The target was RNA 3'-terminal-phosphate cyclase (ATP) from Gammaproteobacteria, in a sequence that may represent a single domain of the enzyme.

Target sequence: MSAEKVAHQLASEAKRYLASPAAVGEYLADQLILPLALAGDGSFTVAKTSAHLLTNIAVVEQFLPVRFSCEPLDGGYLIQVRG

The site comprised a helical face (A51, L54, I57, A58, E61), strand residues R67 to L73 and Y77, and loop residues K48, T49, S50 and D74. An 81-residue minibinder addressed it mainly through its third and fourth helices.

Starting binder: MTREEAVAKFKAIVEKAYNGDDAYFEEGEDVTIELLSEGYTTAKVLQIIYAAAEDYDENEYPEVYDKMEDAYPSAVRKFRQ

Predicted structure:
């Protein structure tokens, strides 16, 4: 991937995050998956899903007795866990 | 339907999305609704869709991923009604 393409993607993600009320950024969303799974209850919103986020969820579900859902909203997704 | 069967169905739909065949939308809705009706969680359905698209790097082909998720909100809404 070219440097220009990477910079454009980062700028687009930042704009999407800043425009999304109460939405959690991609980095923080990845960091929240394990703590929420350990709590067995919780939720947050994201503006967009990604392969990294969904893979993180899949891995955690294999090691902990929890279930995640990823419900569409107007302008994003609600990520929920329950144990 | 097994996860492997679902991935195979979505792989065919991914190729339609890549090639600009608008049938990807209705087909994606139909498979998503079927999986939800069989007890798959919404997170698991998205994981299957992403697995089916894995041959296309998400950073190089963001439009393929956008299209594959395009039908997802509509399918979930239809299933919930």
């Amino acid at each position: 991937m070219s440097a220009e393409k990477v910079a454009h993607q980062l700028a687009s993600e930042a704009k999407r995050y800043l425009a999304s009320p109460a939405a959690v950024g991609e980095y923080l969303a990845d960091q929240l998956i394990l703590p929420l799974a350990l709590a067995g209850d919780g939720s947050f919103t994201v503006a967009k899903t990604s392969a990294h986020l969904l893979t993180n969820i899949a891995v955690v579900e294999q090691f902990l007795p929890v279930r995640f859902s990823c419900e569409p909203l107007d302008g994003g997704y609600l990520i929920q866990v329950r144990g | 339907m097994t996860r492997e069967e679902a991935v195979a169905k979505f792989k065919a739909i991914v190729e339609k999305a890549y090639n600009g065949d608008d049938a990807y939308f209705e087909e994606g809705e139909d498979v998503t609704i079927e999986l939800l009706s069989e007890g798959y969680t919404t997170a698991k359905v998205l994981q299957i869709i992403y697995a089916a698209a894995e041959d296309y790097d998400e950073n190089e082909y963001p439009e393929v991923y956008d299209k594959m998720e395009d039908a997802y909100p509509s399918a979930v809404r239809k299933f919930r009604q």

All structures and outcomes described here were computed, and none was measured. Each mutant carried one binder substitution and was compared with the running best, initially the starting binder.

The first mutant, P73→D, replaced a proline in binder helix 4 that lay against target P72. Predicted binding improved greatly, and the mutant became the running best. The aspartate still touched P72 and also packed against and hydrogen-bonded to target Y77. Binder T41 and R77 gained contact with target R67 and P72, respectively, while binder T42 lost its packing on target C70. The new hydrogen bond may have helped, as may the removal of a proline from a helix.

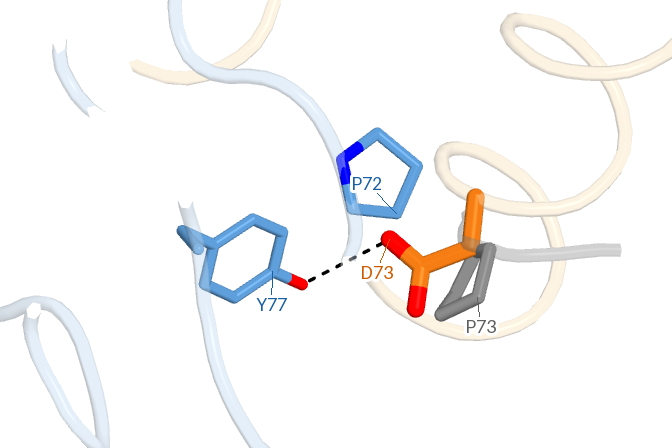
P73→D beside target P72 and Y77, with the old side chain in gray, the new one in orange and target residues in blue. Only one of the repeated predictions is pictured each time, with dashes for its possible hydrogen bonds; the description keeps to bonds found in a majority of the models.

D73→F put an aromatic ring in place of that aspartate, the partner of target P72 and Y77. Predicted affinity fell sharply, and no reliable bound arrangement emerged. Phenylalanine cannot form a side-chain hydrogen bond and was perhaps too bulky for the space.

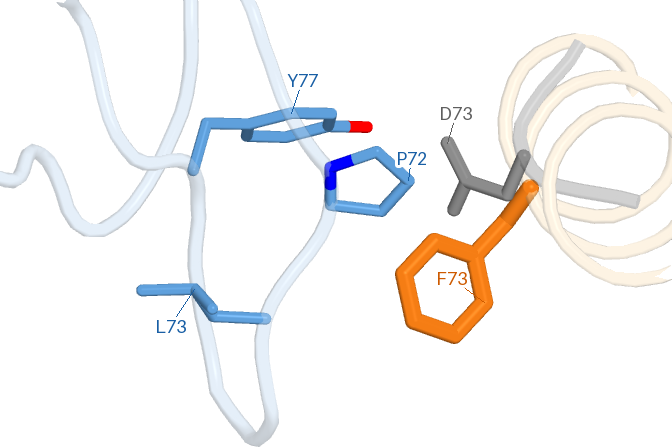
D73→F with target P72, L73 and Y77.

R77→V shortened a binder helix 4 side chain that rested on target P72. This mutant was predicted to be a much weaker binder than the running best and could not be placed on the target with confidence. Valine probably lacked the reach of arginine, and its β-branching is also unfavorable in helices.

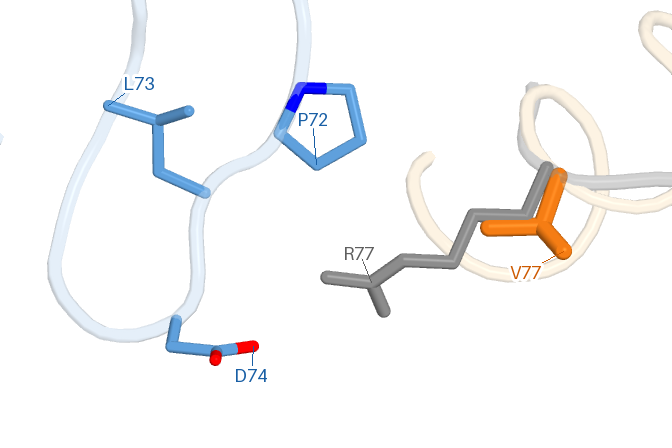
R77→V, laid onto the earlier design's pose, with target P72, L73 and D74.

A43→L enlarged an alanine in binder helix 3 that sat against target F68 and S69. The substitution shifted predicted binding unfavorably. Leucine touched target F68 and C70, and binder Q47 exchanged its packing on target A58 for a hydrogen bond to the L54 backbone. Binder T41 lost its contacts with target R67 and F68, suggesting that the larger side chain disturbed a close fit against the strand.

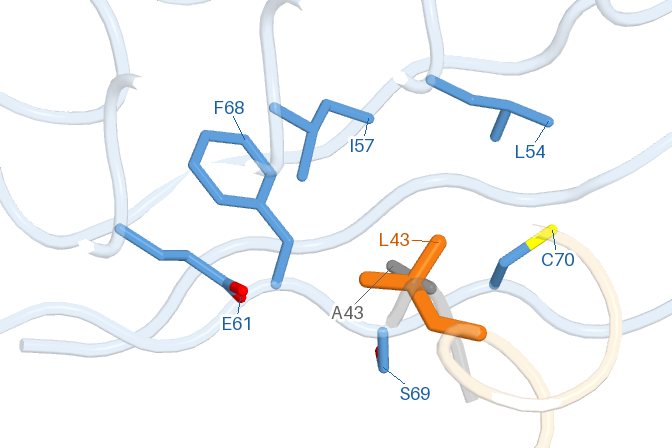
A43→L with target L54, I57, E61, F68, S69 and C70.

R77→W offered target P72 a broad ring in place of the binder's arginine. Predicted binding suffered badly. Tryptophan made no lasting contact with the target, and binder E69 lost a hydrogen bond to target Y77. Together with the valine result, this suggested that a long, flexible, polar side chain suited the position better than a hydrophobic one.

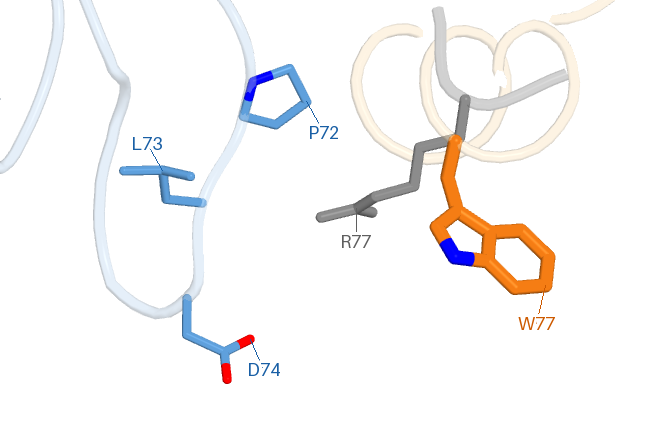
R77→W with target P72, L73 and D74.

L46→M altered a residue in binder helix 3 that packed against target L54. Predicted affinity rose, and this mutant became the running best, now carrying both D73 and M46. Methionine reached target Y77 as well as L54. Binder T42 regained target C70, and binder Y50 added packing on target T49 and a hydrogen bond to its backbone, although binder E69 lost its bond to target Y77. The unbranched side chain probably fitted this hydrophobic patch more easily.

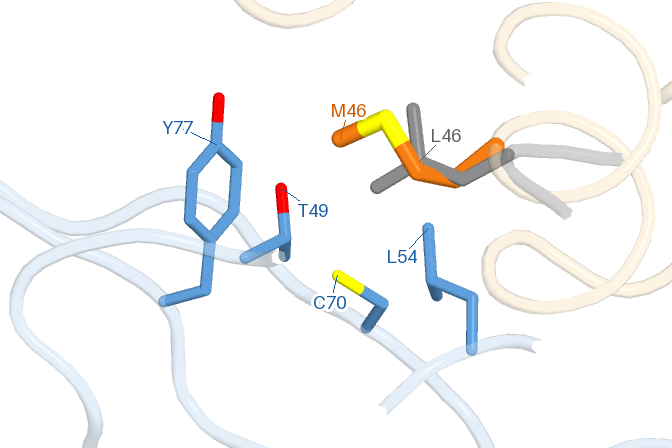
L46→M with target T49, L54, C70 and Y77.

E58→S shortened a binder loop glutamate that lay against target S50 and A51 and hydrogen-bonded to the A51 backbone. The mutant was predicted to bind more weakly than the running best. Serine had no persistent target contact and was presumably too short to reach. A new hydrogen bond from the binder G39 backbone to target R67 did not make up the difference.

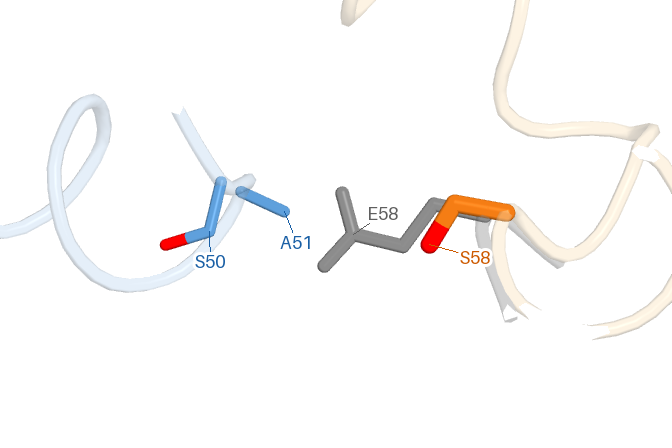
E58→S with target S50 and A51.

E58→F replaced the same glutamate, the partner of target S50 and A51, with a nonpolar ring. This moved predicted binding in the unfavorable direction. Phenylalanine only grazed target K48, and binder Y50 lost its bond to the target T49 backbone. Bulk apparently could not replace a carboxylate able to accept a hydrogen bond from the backbone at the start of the target helix.

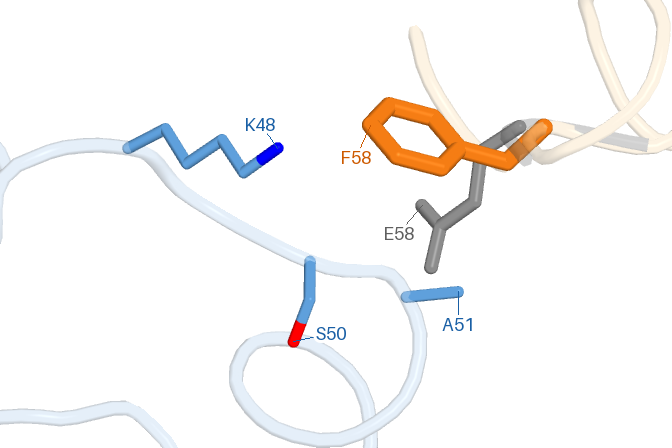
E58→F with target K48, S50 and A51.

Y50→W enlarged a tyrosine in binder helix 3 that packed against target T49, S50, A51 and L54 and hydrogen-bonded to both the side chain and backbone of T49. Predicted binding deteriorated markedly. Tryptophan kept the packing but not the hydrogen bonds, and binder E58 lost its hold on target S50 and A51, although the binder G39 backbone bonded to target R67. The larger ring, lacking a hydroxyl, may have displaced the neighboring loop.

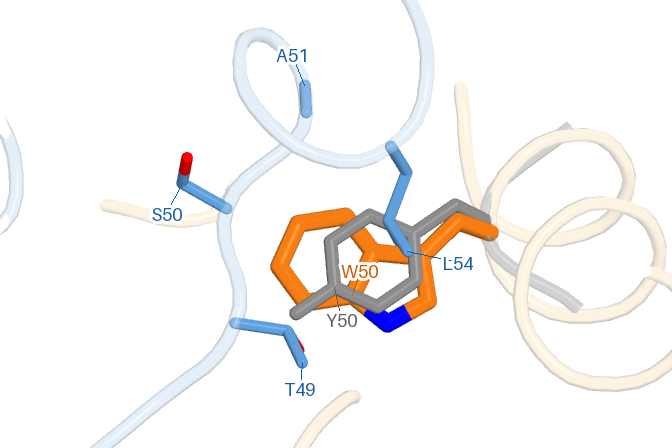
Y50→W with target T49, S50, A51 and L54.

Q47→N trimmed a glutamine in binder helix 3 that rested on target L54 and A58. Predicted affinity stayed level, and the running best was retained. Asparagine only brushed target L54, T55 and A58, so the glutamine's packing seemed to contribute little.

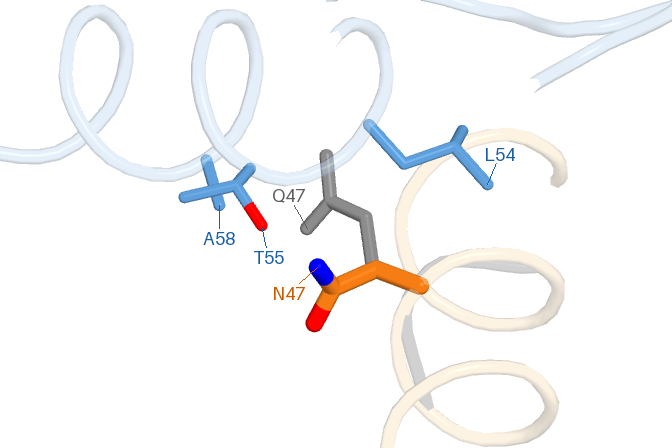
Q47→N, with the old binder laid onto the new pose, beside target L54, T55 and A58.

V76→Q introduced a longer, polar side chain where a valine in binder helix 4 met target P72. The mutant was predicted to be a far weaker binder, and no dependable model of the complex was obtained. The proline ring probably needed a compact nonpolar partner here, though no new contacts were available to support that reading.

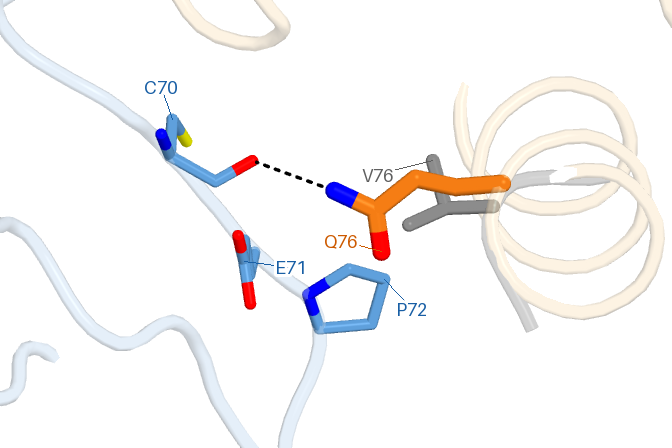
V76→Q with target C70, E71 and P72.

D73→S shortened the binder aspartate that packed against target P72 and Y77 and hydrogen-bonded to the latter. It left predicted binding about where it was, and D73 was kept. Serine touched only P72, while binder E69 recovered its hydrogen bond to target Y77, possibly in compensation. Set beside proline and phenylalanine, this suggested that a small polar residue mattered more than the aspartate's particular bond.

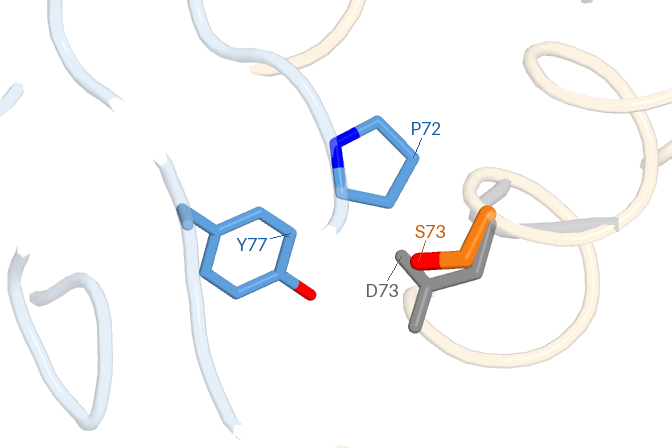
D73→S with target P72 and Y77.

T41→Q lengthened a binder loop residue that made only glancing contact with target R67 and F68. Predicted binding was essentially unaffected, and the substitution was not carried forward. Glutamine packed against target R67, but this contact at the edge of the site apparently added little.

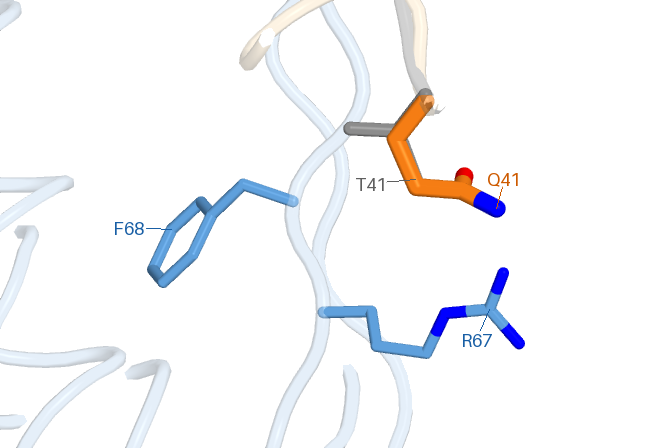
T41→Q, with the old binder laid onto the new pose, beside target R67 and F68.

D66→E extended an aspartate in binder helix 4 that formed a salt bridge with target K48. Predicted affinity held level, so the running best was unchanged. Glutamate kept no stable target contact, while binder Q47 gained a hydrogen bond to target E61. The salt bridge was either of little value or offset by that gain.

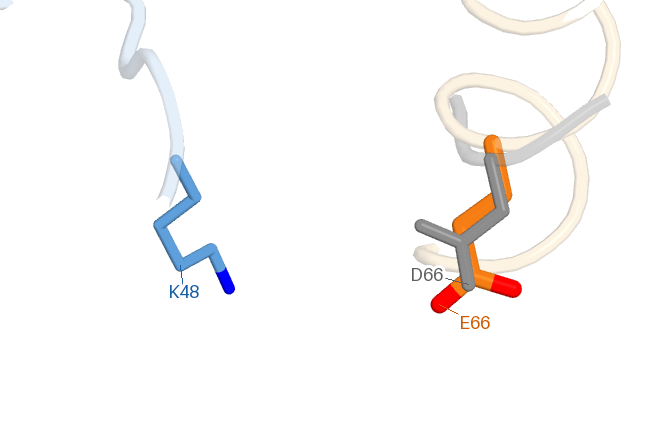
D66→E with target K48.

E58→H placed an imidazole where the binder glutamate engaged target S50 and A51, including the A51 backbone. The mutant was predicted to bind less well than the running best. Histidine made only slight contact with target K48 and T49. Like serine and phenylalanine, it failed to reproduce the backbone hydrogen bond, which pointed to a need for glutamate's length and carboxylate.

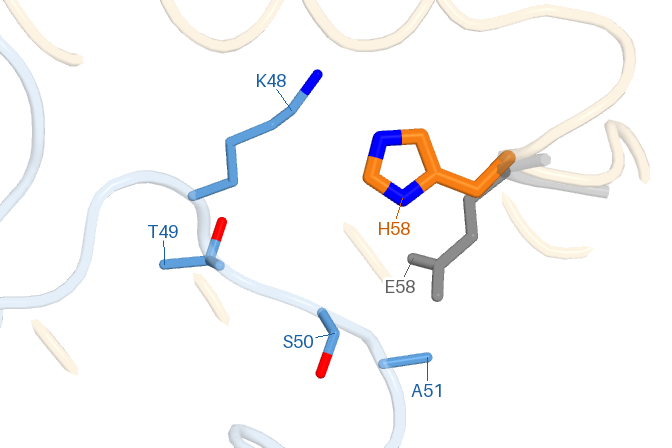
E58→H with target K48, T49, S50 and A51.

Y50→S removed the binder ring that covered target T49, S50, A51 and L54, along with the hydroxyl that bonded to T49. Predicted binding shifted unfavorably. Serine scarcely reached target A51 and L54, and binder E58 again lost its contacts. Both replacements thus implied that tyrosine anchored T49 and helped position E58. The contacts did not explain why serine cost less than tryptophan.

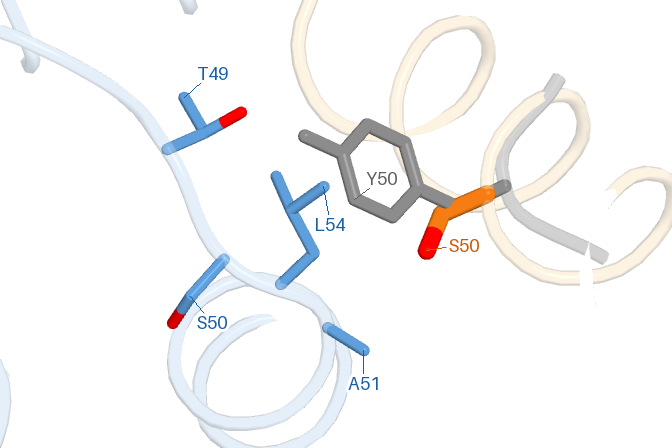
Y50→S with target T49, S50, A51 and L54.

Y72→K replaced a tyrosine in binder helix 4 that hydrogen-bonded to the target C70 backbone and packed against target Y77. Predicted binding suffered severely, and the mutant's position on the target was uncertain. Lysine probably could supply neither the aromatic surface nor the rigidly placed hydroxyl, and would have brought a charge close to a hydrophobic patch.

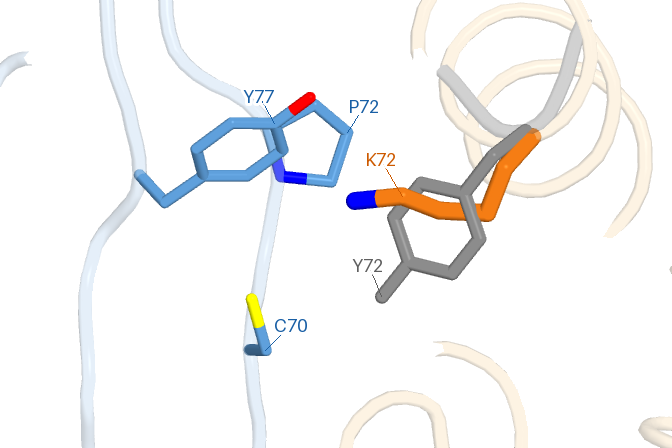
Y72→K, laid onto the earlier design's pose, with target C70, P72 and Y77.

Q47→E added a negative charge to the binder residue lying against target L54 and A58. Predicted affinity was about level, and Q47 was retained. Glutamate, nearly identical in shape, packed against the same residues. As with asparagine, the position appeared tolerant of modest polar changes.

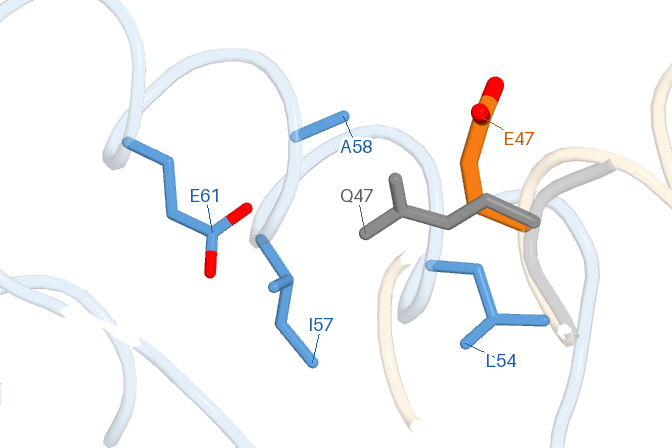
Q47→E with target L54, I57, A58 and E61.

The best design overall carried P73→D and L46→M. It was predicted to bind far better than the starting binder, and its interface was modelled with confidence.

Final binder: MTREEAVAKFKAIVEKAYNGDDAYFEEGEDVTIELLSEGYTTAKVMQIIYAAAEDYDENEYPEVYDKMEDAYDSAVRKFRQ

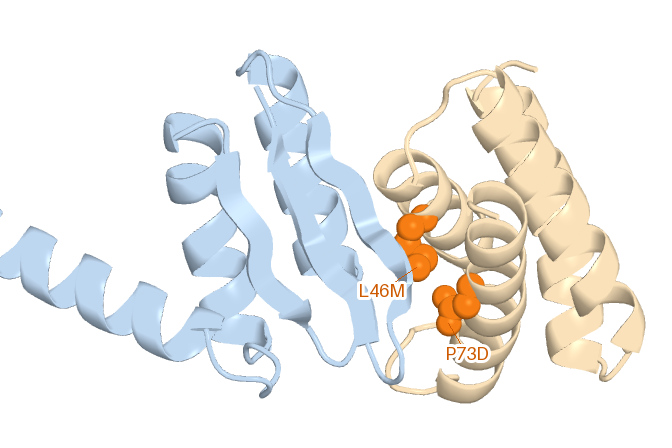
The final complex, with the target in pale blue, the binder in pale orange and the side chains that differ from the start as orange spheres.

For this target, the predictions favored a binder that combined close packing with well-placed hydrogen bonds. In binder helix 3, they preferred a small residue at position 43 against the strand, methionine at 46 against target L54 and Y77, and tyrosine at 50 against target T49, supported by loop glutamate 58 at the target A51 backbone. In helix 4, they preferred tyrosine at 72 for the target C70 backbone and, around target P72, a small polar residue at 73, compact nonpolar valine at 76 and long, flexible arginine at 77. Binder T42 and R80 engaged target E71, and binder E69 engaged target K48 and T49, but these positions were not varied. Positions 41, 47 and 66 tolerated the polar replacements tried. The predictions disfavored proline at 73, extra bulk at 43, 50 or 73, hydrophobic residues at 77, glutamine at 76, and loss of either interface tyrosine or of glutamate 58.